Interviewer: The target is a nitroreductase from Arsenicicoccus, possibly one domain of it: MARMRLEDLPATGTCDLTTIGRRSGTERTVEIWFVRVDGAVHVVGTPGPRSWIANLRADPRASLSFGDSEFRVVATEVTDVSAREHVARGAWDVQPWYTAQGHSIDDWVARSPMVRLALTP

The starting design is a 69-residue minibinder: DEYEDSDHPRSPEGRLNFLKNLLKAKKTGDKELLKILLKVAEQGSKDKNSVVRRFYQIMKEILEEYLKR

The two are predicted to dock like this:
């Protein structure tokens, strides 16, 4: 009985993202927002380093929990400059909090952590 | 490795960033930024965690008073 599919998530929401710690090898959970941009679920942050993306660079497998649903996902880092600007602006549209942090769009493009999440094949 | 994991407003880092942005917005007179911060504080003031809730209740009161003038 499937209650919610990944494509059924709202435009944004608070979720738990669980990654494999690159140093510890154990699961690490962070409470974070997801944002949907062009129909795809993303996790982003303001400019600067983040443990969760460092973990995903070492091992892209993760799980995302939202409400009563859990999804096994694989993260793909958004690296193309044009795509990074598009994702940043999409995140700003659905989470105005990000615009309040005092970072320019150029800073976001250059230094923000950004991943796209897809269901594990 | 665990700190700086998220800038969600519920997190300790998110609350510190809230304060930084509040001070910046007051110094520059950026009322649109203050309104965004108020919306975040309104949500946080209903948080199940008492530390988060109390922080954002105080922030909400400060912002409401400032934006009234």
């Amino acid at each position: 009985m499937a209650r919610m599919r990944l494509e059924d998530l709202p435009a944004t929401g608070t979720c738990d993202l669980t990654t494999i710690g690159r140093r510890s090898g154990t699961e690490r959970t962070v409470e974070i927002w997801f944002v949907r941009v062009d129909g795809a679920v993303h996790v982003v942050g303001t400019p600067g380093p983040r443990s969760w993306i460092a973990n995903l660079r070492a091992d892209p497998r993760a799980s995302l929990s939202f409400g009563d649903s859990e999804f096994r996902v694989v993260a793909t880092e958004v690296t193309d400059v044009s795509a990074r600007e598009h994702v940043a602006r999409g995140a700003w549209d659905v989470q105005p909090w990000y615009t309040a942090q005092g970072h320019s769009i150029d800073d976001w493009v250059a230094r923000s952590p950004m991943v796209r999440l897809a269901l594990t094949p | 490795d665990e700190y700086e994991d998220s800038d969600h407003p519920r997190s300790p880092e998110g609350r510190l960033n809230f304060l930084k942005n509040l001070l910046k917005a007051k110094k520059t007179g950026d009322k649109e930024l203050l309104k965004i911060l108020l919306k975040v504080a309104e949500q946080g003031s209903k948080d199940k965690n008492s530390v988060v809730r109390r922080f954002y209740q105080i922030m909400k009161e400060i912002l409401e008073e400032y934006l009234k003038r």

How does it sit?

Designer: Every structure and outcome here is a computed prediction, without experimental confirmation. In the binder's first helix, D7 hydrogen-bonds to target T46 and W97 and forms a salt bridge with target R50. In the following loop, H8 and P9 lie against target W33, and R10 pairs with target E31. The second and third helices cover the target's P96, W97, A100 and Q101.

Interviewer: What is the predicted effect of D5I/D7H on binding?

Designer: Strongly negative. In the starting design, binder D5 touches target V30 and hydrogen-bonds to target S51, while D7 holds its polar network. With both carboxylates gone, the variant has no reliable placement. Either mutation could be responsible, and neither is kept.

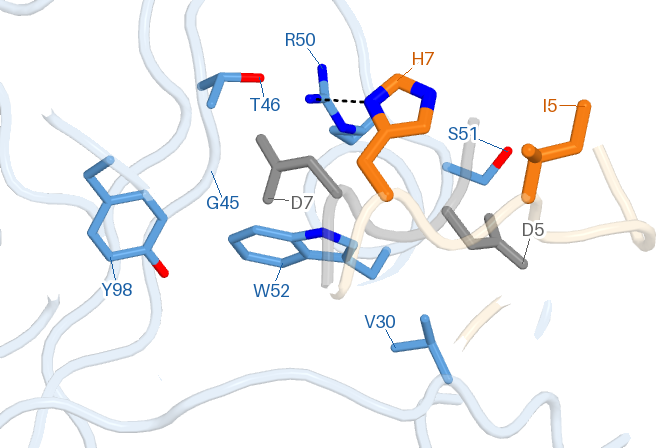
D5I/D7H near target V30, T46, R50 and S51, with old side chains gray, new ones orange and target residues blue. Dashes in these pictures mark polar contacts in a single prediction; only those that persist from model to model count as bonds in the text.

Interviewer: Give a verdict on E4D: is modelled binding tighter, looser or the same?

Designer: Tighter. Binder E4, in the first helix, hydrogen-bonds through its backbone to target R50. The shorter aspartate keeps the charge but has no lasting contact, so the contacts don't explain the gain. This becomes the parent sequence, on which the next variant builds.

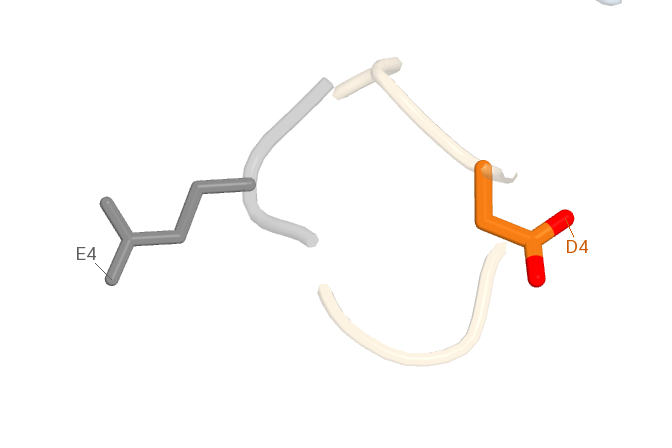
E4D, with the old binder laid onto the new pose.

Interviewer: Does Y3R/E32K improve predicted affinity?

Designer: Yes, it improves. Binder Y3 has no stable partner, whereas R3 forms a salt bridge with target D16 and touches target T29. Binder E2 and D4 settle against target R28, though D7 loses its salt bridge. Binder position 32, in the third helix, stays off the target. The new charge pair plausibly helps, but neither mutation is tested alone. Both join the parent sequence.

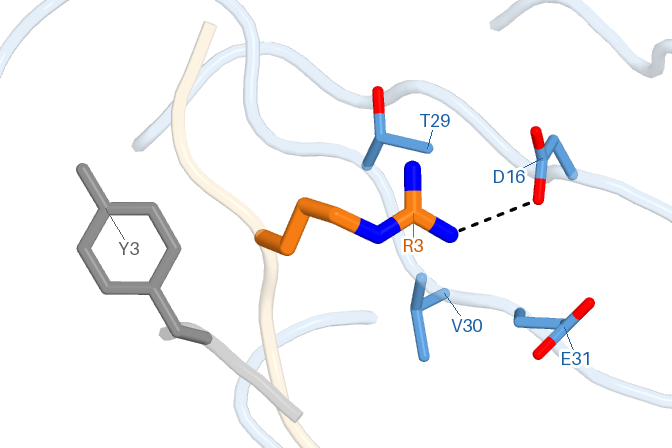
Y3R near target D16 and T29, with the old binder laid onto the new pose.

Interviewer: Should E61K be avoided?

Designer: Not necessarily; the prediction is about neutral. This fourth-helix position has no lasting target contact with either charge. Far away, binder E2 trades target R28 for R22, to no clear benefit. The parent sequence stays.

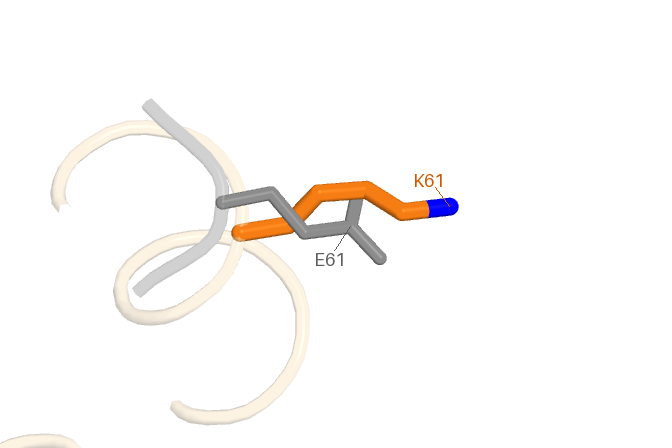
E61K, with no target residue close enough to draw.

Interviewer: With D5L/L37Q, would binding be expected to suffer?

Designer: Yes, severely. In the parent sequence, binder D5 only grazes target V30 and R50, while L37, in the third helix, rests on target W97. The variant finds no convincing pose and is dropped. Polar glutamine may suit that aromatic surface poorly, but losing D5 could matter too.

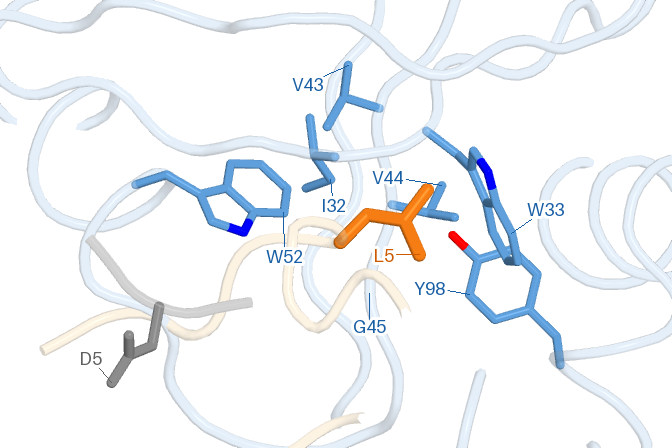
D5L laid onto the earlier design's pose, near target I32, W33, G45 and W52.

Interviewer: What consequence does D4L/D7I have?

Designer: Predicted binding becomes far weaker. Binder D4 pairs with target R28 in the parent sequence, and D7 hydrogen-bonds to target T46. Hydrocarbon side chains can do neither, which may be why the placement becomes uncertain. Neither is kept.

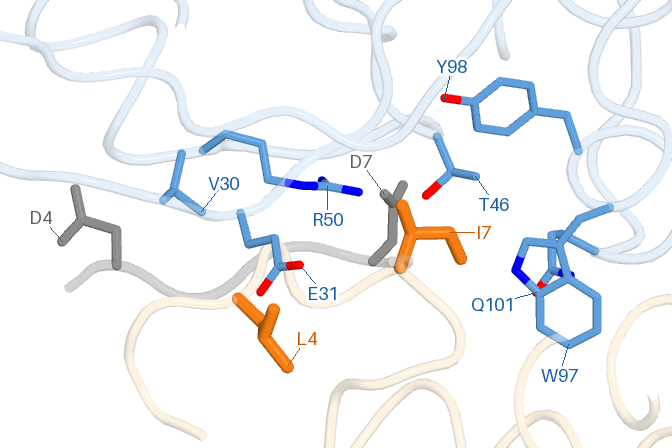
D4L/D7I near target V30, T46, R50 and W97.

Interviewer: What is the computed effect of L19K?

Designer: Neutral. Neither leucine nor lysine engages the target from this second-helix position. Binder L37 gains a contact with target A100, without evident benefit, and the parent sequence stands.

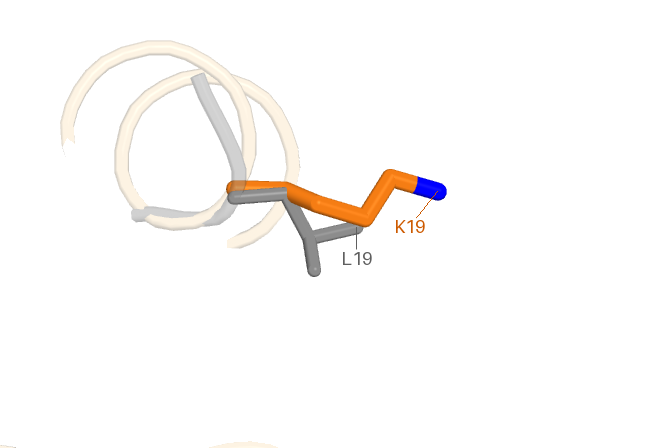
L19K, with no target residue in range.

Interviewer: Tighter, looser or the same with E13Y/F18Y?

Designer: Looser, as modelled. Both are in the second helix. Binder E13 forms a salt bridge with target R50, whereas tyrosine merely leans on it. Binder position 18 touches target W97 with either ring. The lost charge pair is a likely cost, though binder R3 also loses target D16. The variant is set aside.

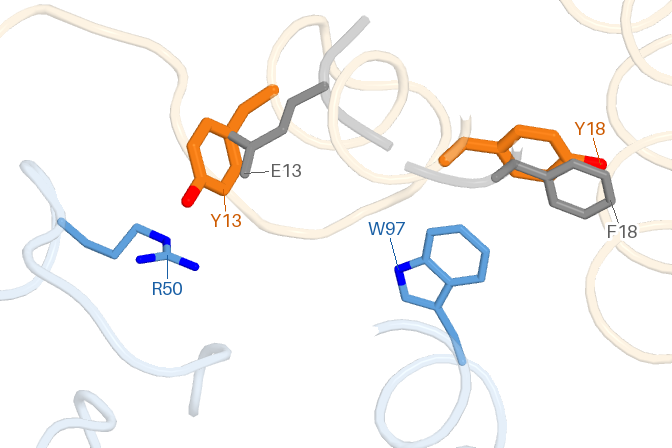
E13Y/F18Y beside target R50 and W97.

Interviewer: Does R3E/E13F improve affinity?

Designer: No, predicted affinity drops. Binder E3 cannot pair with target D16 as arginine does, and only brushes target S51. Binder F13 touches target R50 without a salt bridge, and the pose shifts. Either lost pairing might explain it, and the parent sequence stays.

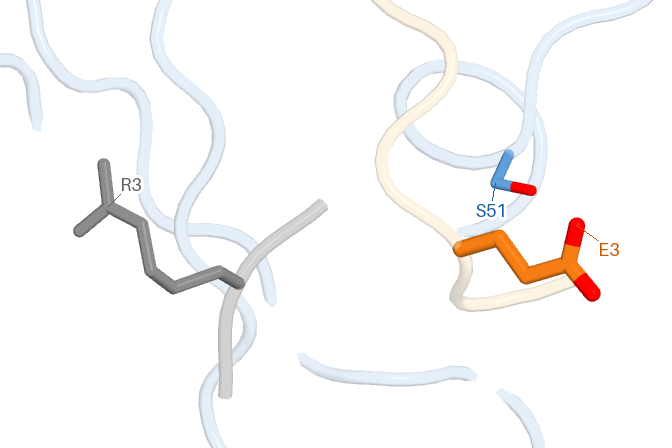
R3E near target S51, with the old binder laid onto the new pose.

Interviewer: Should R3E/L33K be avoided?

Designer: Not necessarily; computed binding is about unchanged. Binder E3 again gives up target D16, while D1 finds target G21, R23 and S24. In the third helix, binder K33 touches target A100 as leucine does. This suggests E13F is the costlier mutation in the previous variant, unless something here compensates. Neither mutation is carried forward.

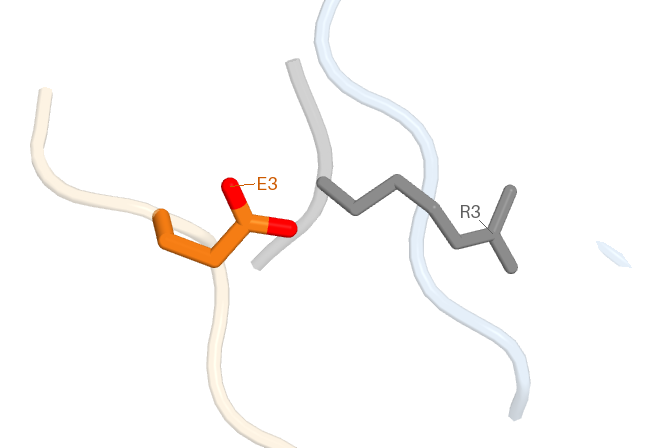
R3E, with the old binder laid onto the new pose and no target residue nearby.

Interviewer: Would binding suffer with S6L/H8N?

Designer: No, it is predicted to improve. Binder S6 hydrogen-bonds to the backbone of target E31, and H8 nestles among target T14, I32 and W33. In the variant the pose shifts: L6 lies against target R50, perhaps along its hydrocarbon stretch, and the smaller N8 touches target E31. Binder D1 and D4 gain hydrogen bonds to target S51. The benefit may come from this whole rearrangement, so neither mutation gets sole credit. Both enter the parent sequence.

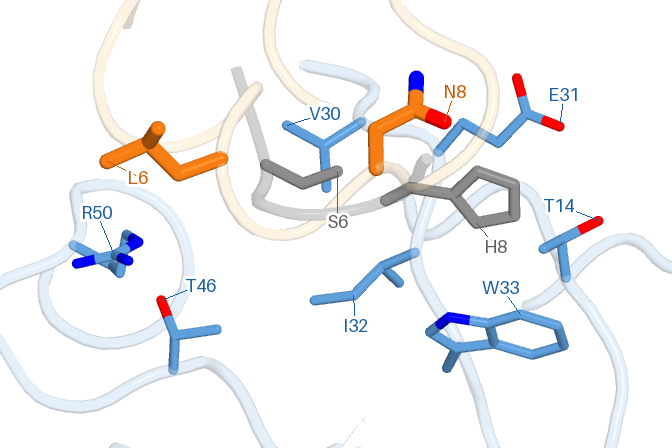
S6L/H8N near target T14, E31, W33 and R50.

Interviewer: What does N21M do to binding?

Designer: It becomes much weaker in the prediction. Binder N21, in the second helix, hydrogen-bonds to the backbone of target A100. Methionine touches target W97 and Q101 instead, but its side chain cannot donate that bond, and binder L6 and D7 stop resting on target R50. Nonpolar contact seems a poor substitute, so N21 stays.

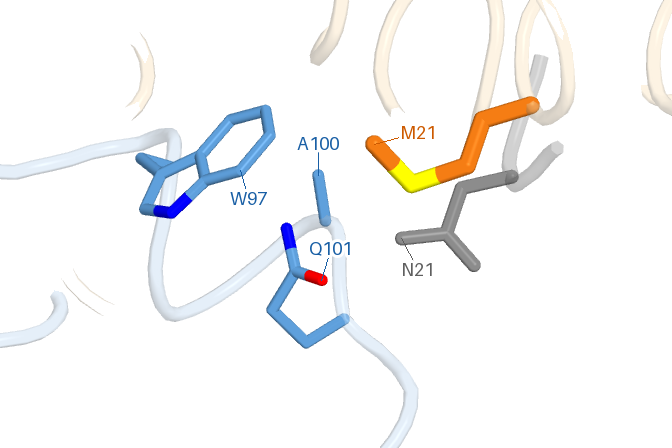
N21M beside target W97, A100 and Q101.

Interviewer: What is the expected effect of E2P/S50K?

Designer: Strongly negative. Neither binder position holds a target contact before or after, yet binder N17 loses its hydrogen bond to target Q101, and P9 leaves target T14. Proline may disturb the start of the first helix, or lysine the fourth, but direct contacts don't settle it. Both are dropped.

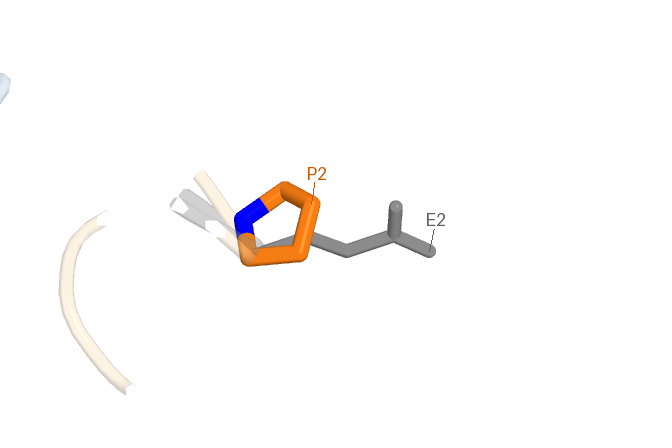
E2P, with no target residue near enough to show.

Interviewer: What is the verdict on K39Q/V51E?

Designer: Far looser, by prediction. Binder K39, in the third helix, lies against target P96, while binder V51, in the fourth, has no regular partner on the target. The variant cannot be placed reliably and is discarded. Glutamine might lose the proline contact, or glutamate might unsettle the binder's own fold.

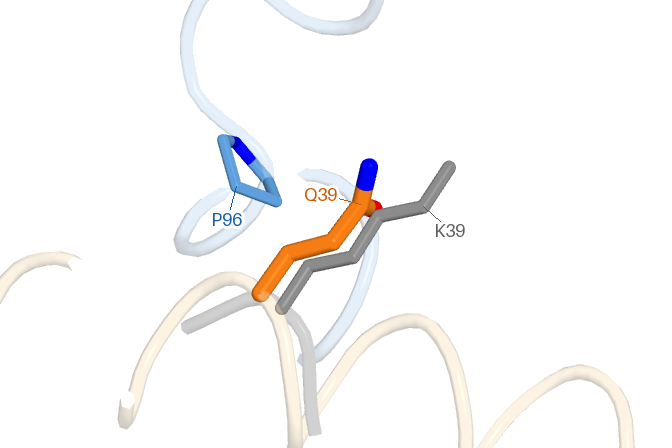
K39Q beside target P96.

Interviewer: Does G44E improve affinity?

Designer: No, modelled affinity drops sharply. Binder G44, in the third helix, has no lasting contact. Glutamate reaches target W33, but binder D7 loses its hydrogen bond to target W52, and P9 leaves target T14. A larger, charged side chain beside that ring probably displaces better contacts. Glycine stays.

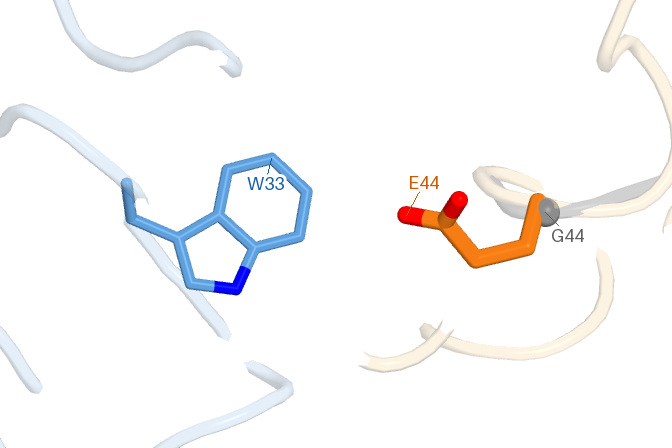
G44E beside target W33.

Interviewer: Should R54E/M59I be avoided?

Designer: Not necessarily; predicted binding holds roughly steady. Both fourth-helix positions stay off the target, and binder Q43 moves from target P96 to W33. The parent sequence is unchanged.

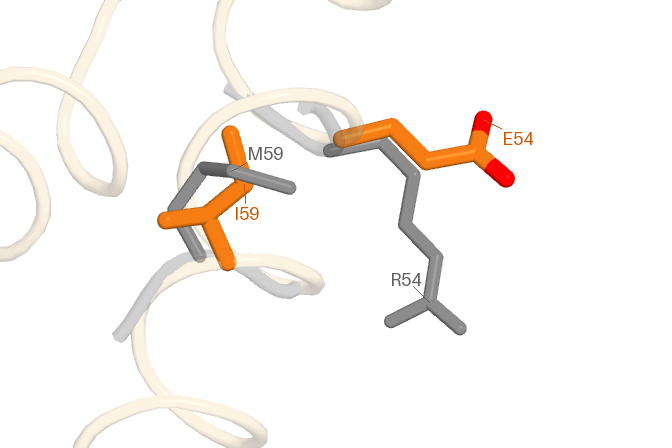
R54E/M59I, with no target residue close by.

Interviewer: Which design is best overall?

Designer: The one carrying Y3R/E4D/S6L/H8N/E32K, predicted to bind far better than the start, with a confidently modelled interface: DERDDLDNPRSPEGRLNFLKNLLKAKKTGDKKLLKILLKVAEQGSKDKNSVVRRFYQIMKEILEEYLKR

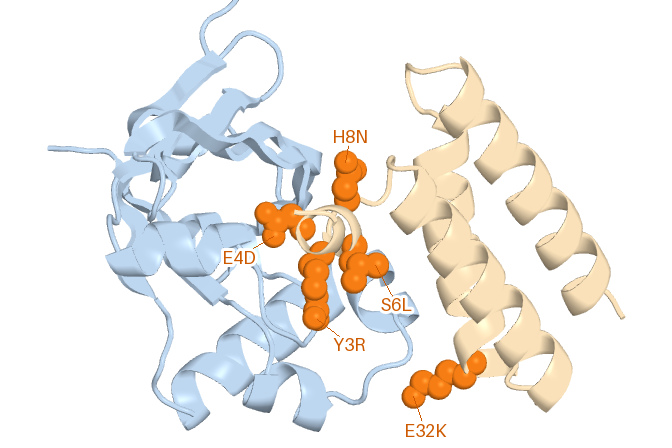
The final complex, with the target pale blue, the binder pale orange and side chains that differ from the start as orange spheres.

Interviewer: What does this target want from a binder?

Designer: The predictions favor an acidic first helix. Binder D7 hydrogen-bonds to target T46 and W52 and pairs with target R50, D1 pairs with target R28, and D4 hydrogen-bonds to target S51. They also favor binder L6 and N8 as a pair, with P9 against target W33 and W97, and R10 opposite target E31.

On the target's Q95 to Q101 stretch, the favored design places binder L33, I36, L37 and V40 over the nonpolar surface, with amides at N17, N21 and Q43 supplying hydrogen bonds. Of these, only N21 is tested alone.

The predictions argue against methionine at binder position 21 and glutamate at 44. Less conclusively, since the mutations come in pairs, they disfavor replacing the acids at 5, 7 and 13 with nonpolar or aromatic side chains. Several positions off the interface tolerate charge changes, but E2P/S50K shows that lacking a target contact does not make a position safe to change.